Engineer: The surface our nanobody covers is a face of β-strands, with neighbouring loops and part of the C-terminal tail, on a polyhydroxyalkanoic acid system protein from Gemmatimonadota.

The target is: MLIQEVVTDLEPREVVRRAKEFFTTNLSNQAAFVEEEGEGHVKFEIEAGEVLIGTSVRDGRTVVRASTSRLHGELSRFMMTIAPAAEEVRQSLPGPGTSGAG

The starting binder is: QWQLVESGGGLVQAGGSLRLSCTASGFNVRRLVMGWYRQTAGNEREWVALIFGRGNPNYADSVKGRFTISRDNAKNTVYLQMNSLKPEDTAVYYCTADDFLPDEGLQEYWGQGTPVTVSS

A model of the two together, with the target as the first chain:
């Protein structure tokens, strides 16, 4: 599973708040622990793995990029909870193919 | 100022091996997810492997069992050991990094690419 990405109307801090709720309460059989957090990012430590979630603001909307070494399905489910109804969670490829043409 | 420097590409016969290296500077290495993508002529870039800061790897199905990604956090270096190479592995291999920090935009970092040619 690659980097997952969604564009949302939620503010970055609300994305982080929802991620904390999702990964620390909805996965009771997985010992998820917040290892690092800020206003627009969070990293969870899990048994033999990790979850990273970061945000940026682009054109007044929040772009959420996330990846995990082990909880791929769970991360996809979280990303769907924050996506607007018509938006899809998509895989993202880092690199020169991203828009930057001004 | 960040920098990704790739090395180790070249020409190799089918069935052979190569080891790619990528050294990152200017990053918080424990947060970085580093990896490799590849691009063949006329095609989109294809994910190959990712490795997380704690050393947990993920692989594309097409390379699983043949390629091994590893990382040396003391050197900020990620390696891609490519074994049992096939002509379809011919591509430009790009090192990538993502720190998942909420700067003014999400930062996607790429190296210049290192070409790998596998001849039969």
């Amino acid at each position: 599973m690659l980097i997952q990405e969604v564009v949302t109307d939620l503010e970055p801090r609300e994305v982080v708040r929802r991620a904390k709720e999702f990964f620390t309460t909805n996965l009771s059989n997985q010992a998820a622990f917040v290892e690092e957090e800020g206003e627009g990012h969070v990293k969870f430590e899990i048994e033999a793995g990790e979850v990273l979630i970061g945000t940026s603001v682009r054109d007044g909307r929040t772009v959420v990029r996330a990846s995990t070494s082990r909880l791929h399905g769970e991360l996809s489910r979280f990303m769907m909870t924050i996506a607007p109804a018509a938006e899809e969670v998509r895989q993202s490829l880092p690199g020169p193919g991203t828009s930057g043409a001004g | 100022q960040w920098q990704l420097v790739e090395s180790g590409g070249g020409l190799v016969q089918a069935g052979g091996s190569l080891r790619l290296s990528c050294t990152a500077s200017g990053f918080n290495v424990r947060r970085l997810v580093m990896g490799w993508y590849r691009q063949t002529a006329g095609n989109e870039r294809e994910w190959v492997a990712l490795i997380f800061g704690r050393g947990n790897p993920n692989y594309a199905d097409s390379v699983k069992g043949r390629f091994t990604i590893s990382r040396d956090n003391a050197k900020n270096t990620v390696y891609l050991q490519m074994n049992s190479l096939k002509p379809e592995d011919t591509a430009v291999y790009y090192c990538t990094a993502d720190d998942f920090l909420p700067d003014e935009g999400l930062q996607e970092y790429w190296g210049q690419g290192t070409p790998v040619t596998v001849s039969s």

Analyst: Every structure and every rise or fall in binding here is computed, with no measurement to confirm it. Numbering runs sequentially along each chain, without an antibody scheme.

Engineer: Sort Phe52→Trp, in the binder's CDR2: stronger binder, weaker binder, or no change?

Analyst: Essentially no predicted change, so the start remains the parent, our best design so far. Both rings lie against target Glu50, Thr68 and Ser69. Tryptophan trades target Leu52 for Leu2 and hydrogen-bonds to Ser67, apparently an even exchange.

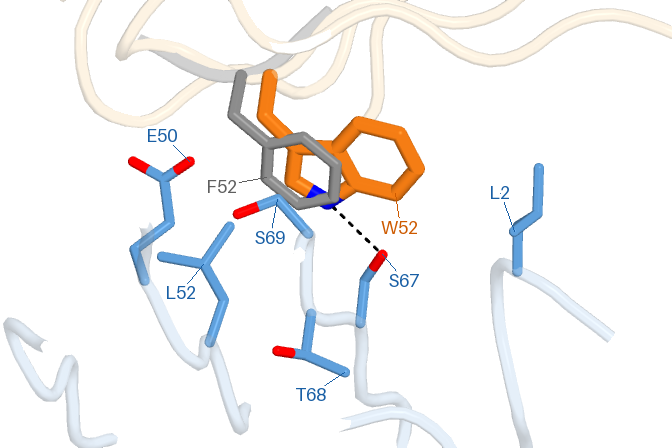
Phe52→Trp, with the old side chain gray, the new one orange, and target residues including Leu2, Leu52 and Ser67 blue. Dashes in these pictures mark polar contacts in a single prediction; a bond that most other predictions lack is treated as absent in the text.

Engineer: Is Asp98→Asn, in CDR3, affinity-enhancing, affinity-reducing or affinity-neutral?

Analyst: Affinity-reducing in the prediction, and the parent stays. Aspartate forms a salt bridge with target Arg65, whereas neutral asparagine rests on target Leu52 in a different binding pose. The lost charge may be responsible.

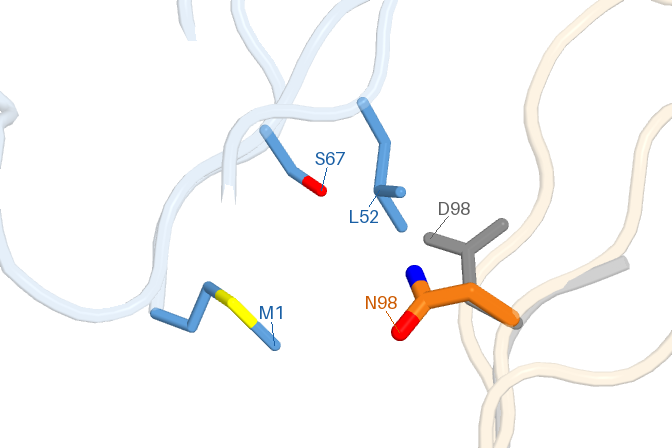
Asp98→Asn near target Met1, Leu52 and Ser67, with the old binder laid onto the new pose.

Engineer: Can Leu106→Tyr, also in CDR3, be regarded as beneficial?

Analyst: Yes, it is predicted to help, and this becomes the parent. Leucine touches target Gly54, Thr55, Ser56, Val63 and Arg65. Tyrosine keeps Arg65 and pairs backbone to backbone with Thr55. The pose shifts, and binder Leu101 gains a backbone hydrogen bond to target His41 and contact with Lys43 and Leu52. That seating seems to outweigh losing the salt bridges of binder Arg31 and Asp98.

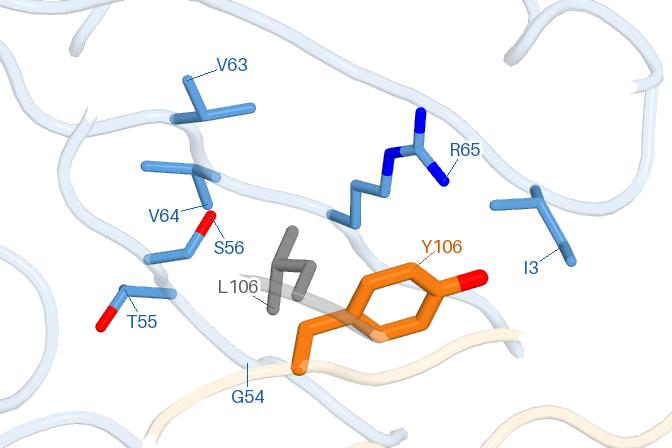
Leu106→Tyr beside target Gly54, Thr55, Ser56 and Arg65.

Engineer: Which bin takes Phe100→Tyr, in the same loop?

Analyst: Weaker binder, as modelled, so phenylalanine stays. Its ring sits among target Ile3, Leu52, Gly54, Arg65, Ala66 and Ser67. Tyrosine hydrogen-bonds to Ser67 but leaves Ile3, while binder Leu101 loses target Leu52. The added hydroxyl probably disturbs a snug nonpolar fit.

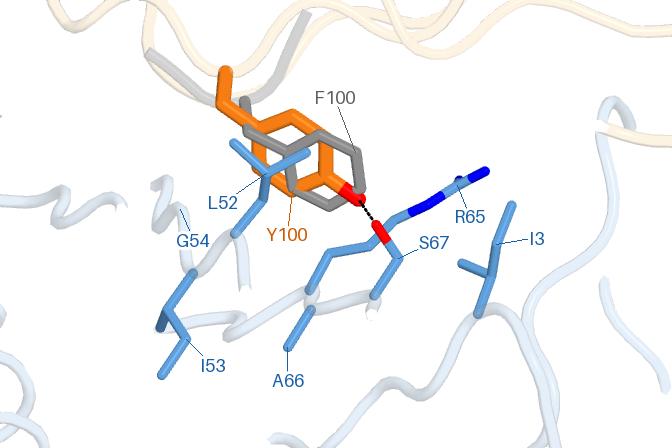
Phe100→Tyr among target Ile3, Leu52, Arg65 and Ser67.

Engineer: How would you categorise Tyr106→Glu?

Analyst: Affinity-reducing by prediction, and it is dropped. Glutamate holds neither target Thr55 nor Arg65, despite the arginine's opposite charge. The pose shifts and binder Leu101 loses its recent gains, suggesting that tyrosine helps seat the whole loop.

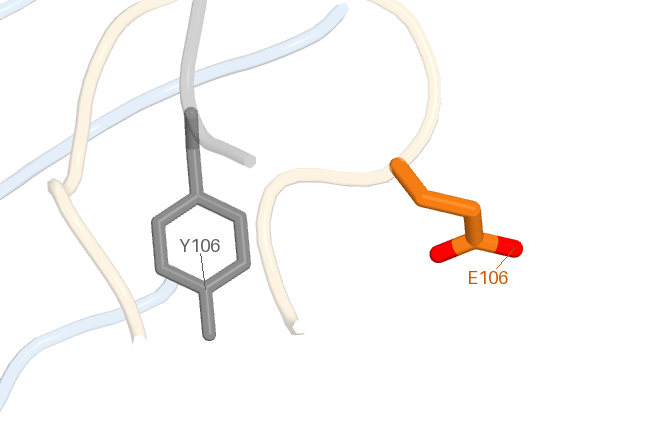
Tyr106→Glu, with the old binder laid onto the new pose and no target residue close enough to draw.

Engineer: Does Val33→Phe, in CDR1, benefit engagement?

Analyst: No, it is expected to be severely detrimental, so valine stays. Valine only grazes target Leu52, and the variant cannot be placed reliably on the target. The ring may be too bulky, though no dependable contacts show that.

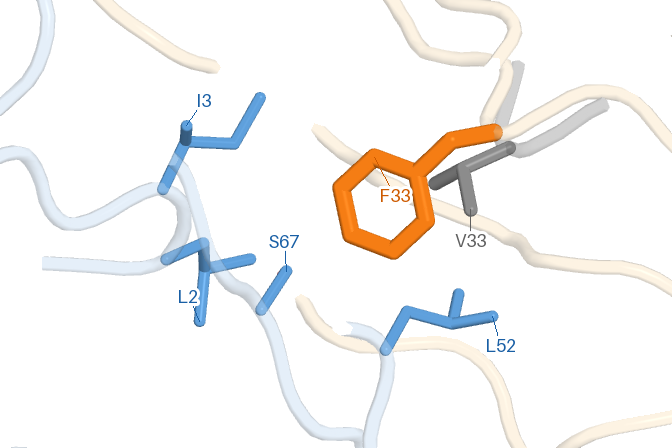
Val33→Phe laid onto the parent's pose, near target Leu2, Ile3, Leu52 and Ser67.

Engineer: Stronger, weaker or unchanged with Phe100→Gln?

Analyst: Far weaker in the prediction, and the parent stands. No trustworthy binding arrangement emerges. A flexible, polar amide presumably cannot cover target Ile3 and Leu52 as the phenyl ring does, which fits the milder setback with tyrosine.

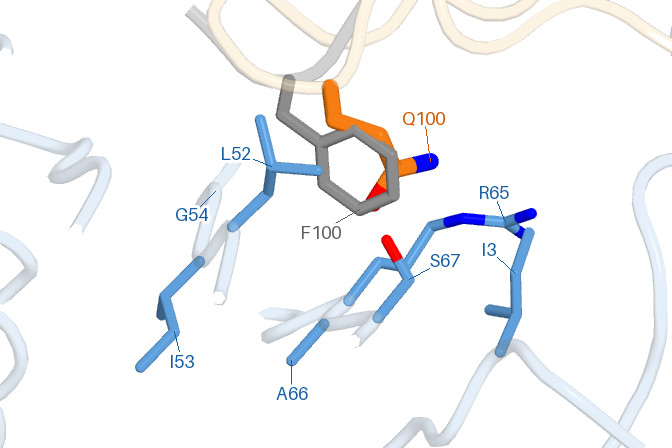
Phe100→Gln with target Ile3, Leu52, Arg65 and Ser67.

Engineer: What category fits Pro102→Ser, in CDR3?

Analyst: Affinity-enhancing, as computed, and it is carried forward. Either residue merely brushes target His41. Further along, binder Glu108 reaches target Pro94, and binder Trp110 hydrogen-bonds to the backbone of target Gly95. Releasing proline's backbone constraint may let the loop settle against the tail.

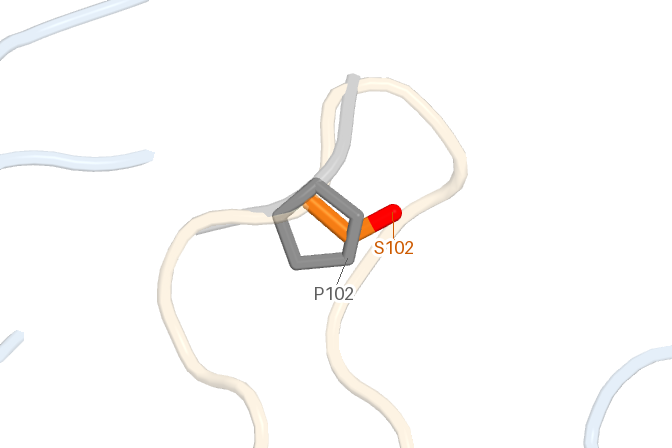
Pro102→Ser, with no target residue near enough to show.

Engineer: Is its neighbour's replacement, Leu101→His, beneficial?

Analyst: No, it is predicted to be strongly detrimental, and leucine stays. Leucine lies against target His41, Lys43 and Leu52, with its backbone bonded to His41. Histidine adds target Glu36 but loses Leu52 and that hydrogen bond, while binder Phe100 leaves target Ile3. A polar ring seems a poor substitute for leucine's nonpolar branch.

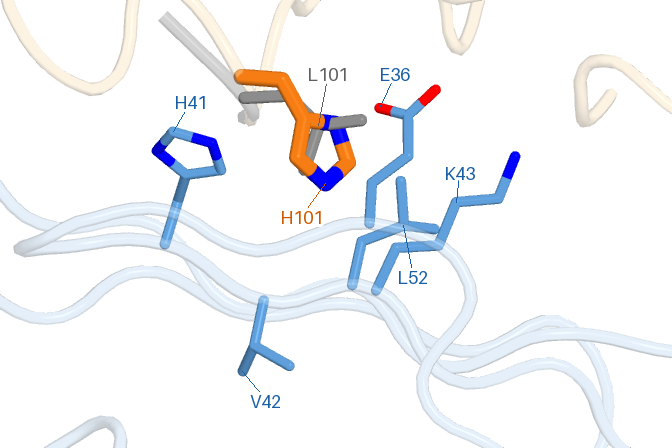
Leu101→His beside target Glu36, His41, Lys43 and Leu52.

Engineer: Where would you sort Leu101→Gly?

Analyst: Among the predicted weaker binders, so it is set aside. Without a side chain, only a faint touch on target His41 survives. Glycine costs less than histidine, perhaps because a gap is easier to accommodate than an ill-fitting ring.

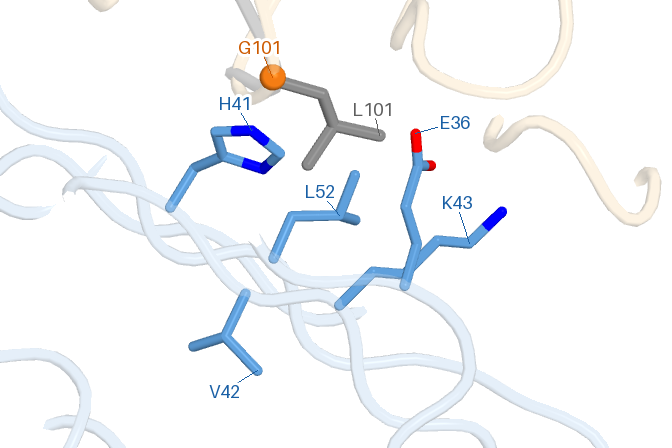
Leu101→Gly beside target His41, Lys43 and Leu52.

Engineer: Categorise Tyr106→Glu on the parent that now carries Ser102.

Analyst: Sharply affinity-reducing, as modelled, and tyrosine stays. Contact with target Thr55 and Arg65 again disappears at this position. Binder Asp98 regains its salt bridge to target Arg65, apparently without making up the loss.

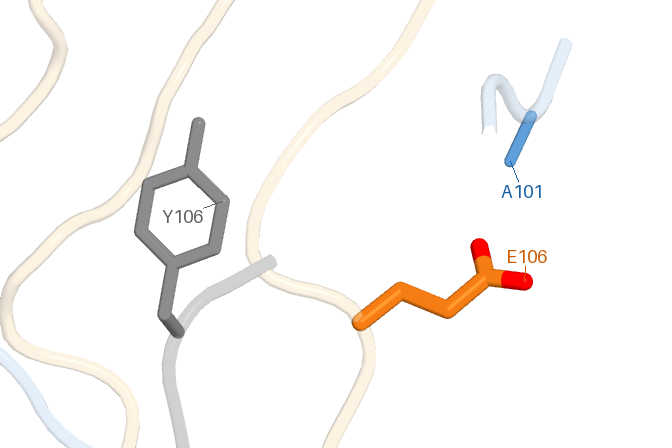
Tyr106→Glu near target Ala101, with the old binder laid onto the new pose.

Engineer: Can Pro57→Thr, in CDR2, be counted as beneficial?

Analyst: Yes, by prediction, and it joins the parent. Neither residue steadily touches the target, so the effect is probably indirect. Binder Arg31 recovers its salt bridge to target Glu36, and binder Val33 and Tyr37 meet target Leu52 and Gly95, respectively. Some packing on target Glu50 and Pro94 is lost, so the contacts give only a partial explanation.

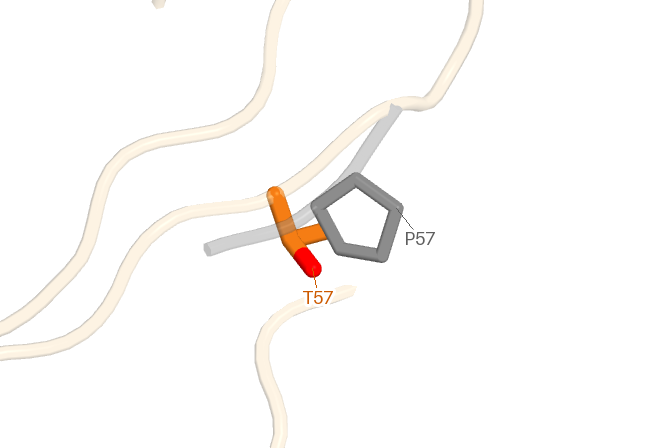
Pro57→Thr, with no target residue within drawing range.

Engineer: Which bin for Asp103→Leu, in CDR3?

Analyst: No appreciable change is predicted, and the parent stays. Both side chains just skim target His41, so leucine probably has little surface to bury.

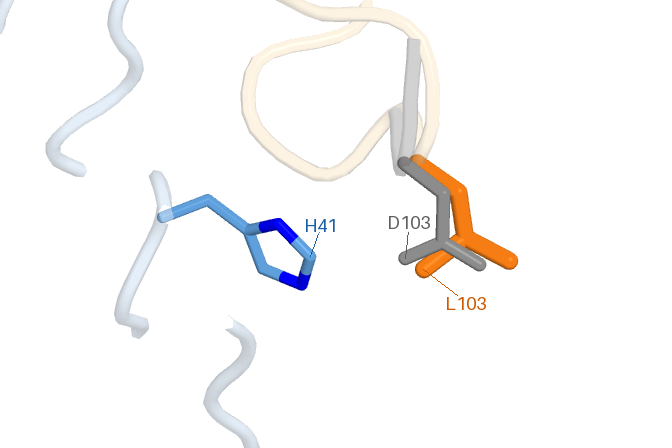
Asp103→Leu near target His41.

Engineer: Is Asn56→Gly, in CDR2, enhancing, reducing or neutral?

Analyst: Affinity-neutral, as computed, so asparagine remains. Its hydrogen bond to target Glu50 goes, and contact with Ser69 fades. Binder Arg54 picks up target Glu50 through packing and a backbone hydrogen bond, which may compensate.

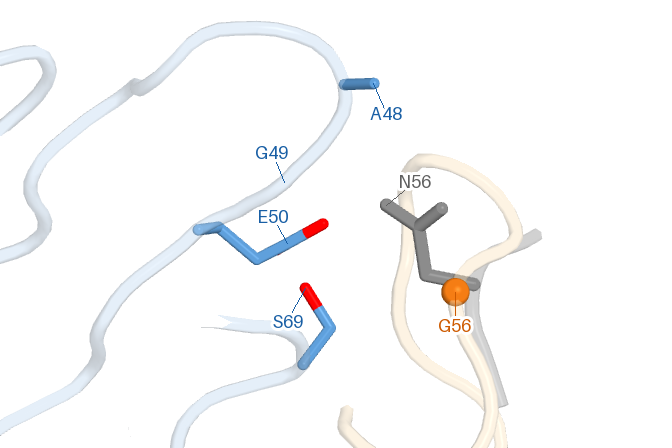
Asn56→Gly near target Ala48, Gly49, Glu50 and Ser69.

Engineer: With Thr57 in the parent, is Leu101→His beneficial in this round?

Analyst: No, the prediction is again strongly detrimental, and it is rejected. Histidine once more gives up target Leu52 and the backbone bond to His41. The binder's framework residues Tyr37 and Arg45 also lose contacts with the target's tail.

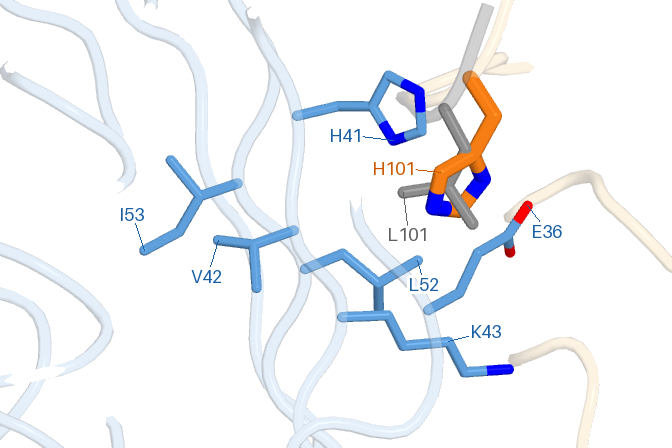
Leu101→His among target Glu36, His41, Lys43 and Leu52.

Engineer: Stronger, weaker or no change for Asp103→Pro?

Analyst: About the same predicted binding, leaving the parent in place. Proline, like aspartate, hardly reaches target His41. Binder Arg45 loses its packing against target Pro96 at no evident cost.

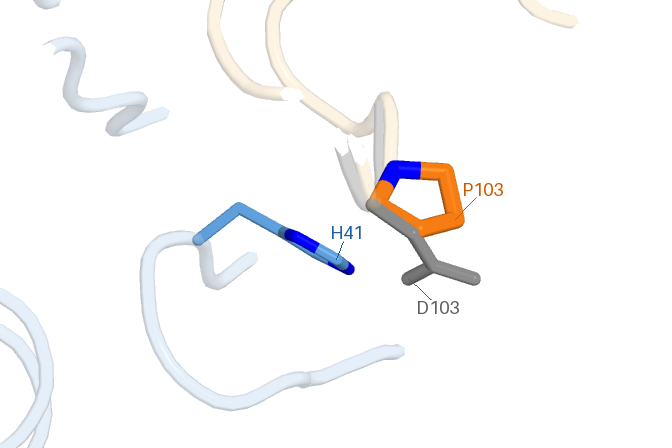
Asp103→Pro beside target His41.

Engineer: How does Asp103→Ile classify?

Analyst: Affinity-neutral in the prediction, so aspartate stays. Contact with target His41 remains marginal, which probably explains why such different side chains are tolerated here.

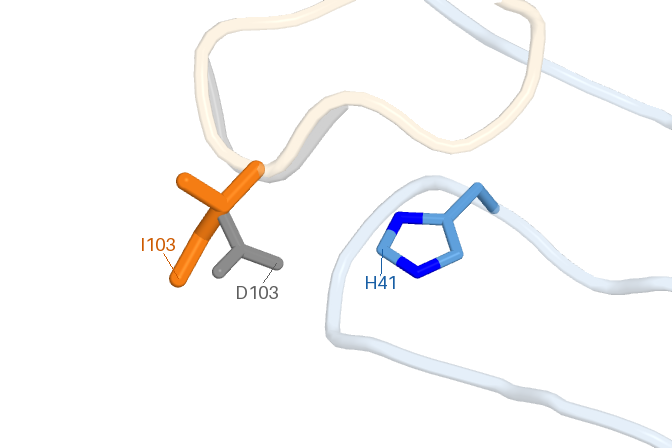
Asp103→Ile with target His41.

Engineer: Which design comes out best overall?

Analyst: The one carrying Leu106→Tyr, Pro102→Ser and Pro57→Thr, predicted to bind far better than the start, with a confidently modelled interface.

Its sequence is: QWQLVESGGGLVQAGGSLRLSCTASGFNVRRLVMGWYRQTAGNEREWVALIFGRGNTNYADSVKGRFTISRDNAKNTVYLQMNSLKPEDTAVYYCTADDFLSDEGYQEYWGQGTPVTVSS

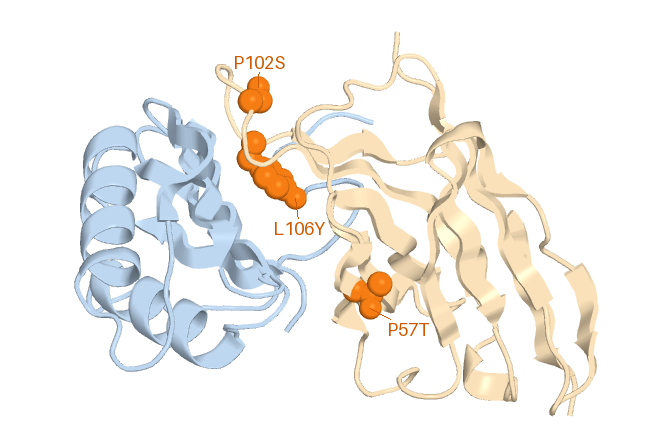
The final complex, with the target pale blue, the binder pale orange, and binder Thr57, Ser102 and Tyr106 side chains as orange spheres.

Engineer: What does this target want from a binder?

Analyst: The predictions favor a nonpolar CDR3 core, with Phe100 over target Ile3 and Leu52, and Leu101 spanning target His41, Lys43 and Leu52. Binder position 106 does best with tyrosine, against target Arg65 and backbone-paired with Thr55. Around that core, an aromatic residue at binder position 52 covers target Glu50 and Ser69, while framework Tyr37, Arg45, Trp47 and Trp110 hold the target's tail.

They also favor threonine at binder position 57 and serine at 102 over proline, and leave some freedom at 56 and 103. They advise against added polarity at 100, histidine or glycine at 101, glutamate at 106, a bulky ring at 33 and, at least in the starting pose, asparagine at 98.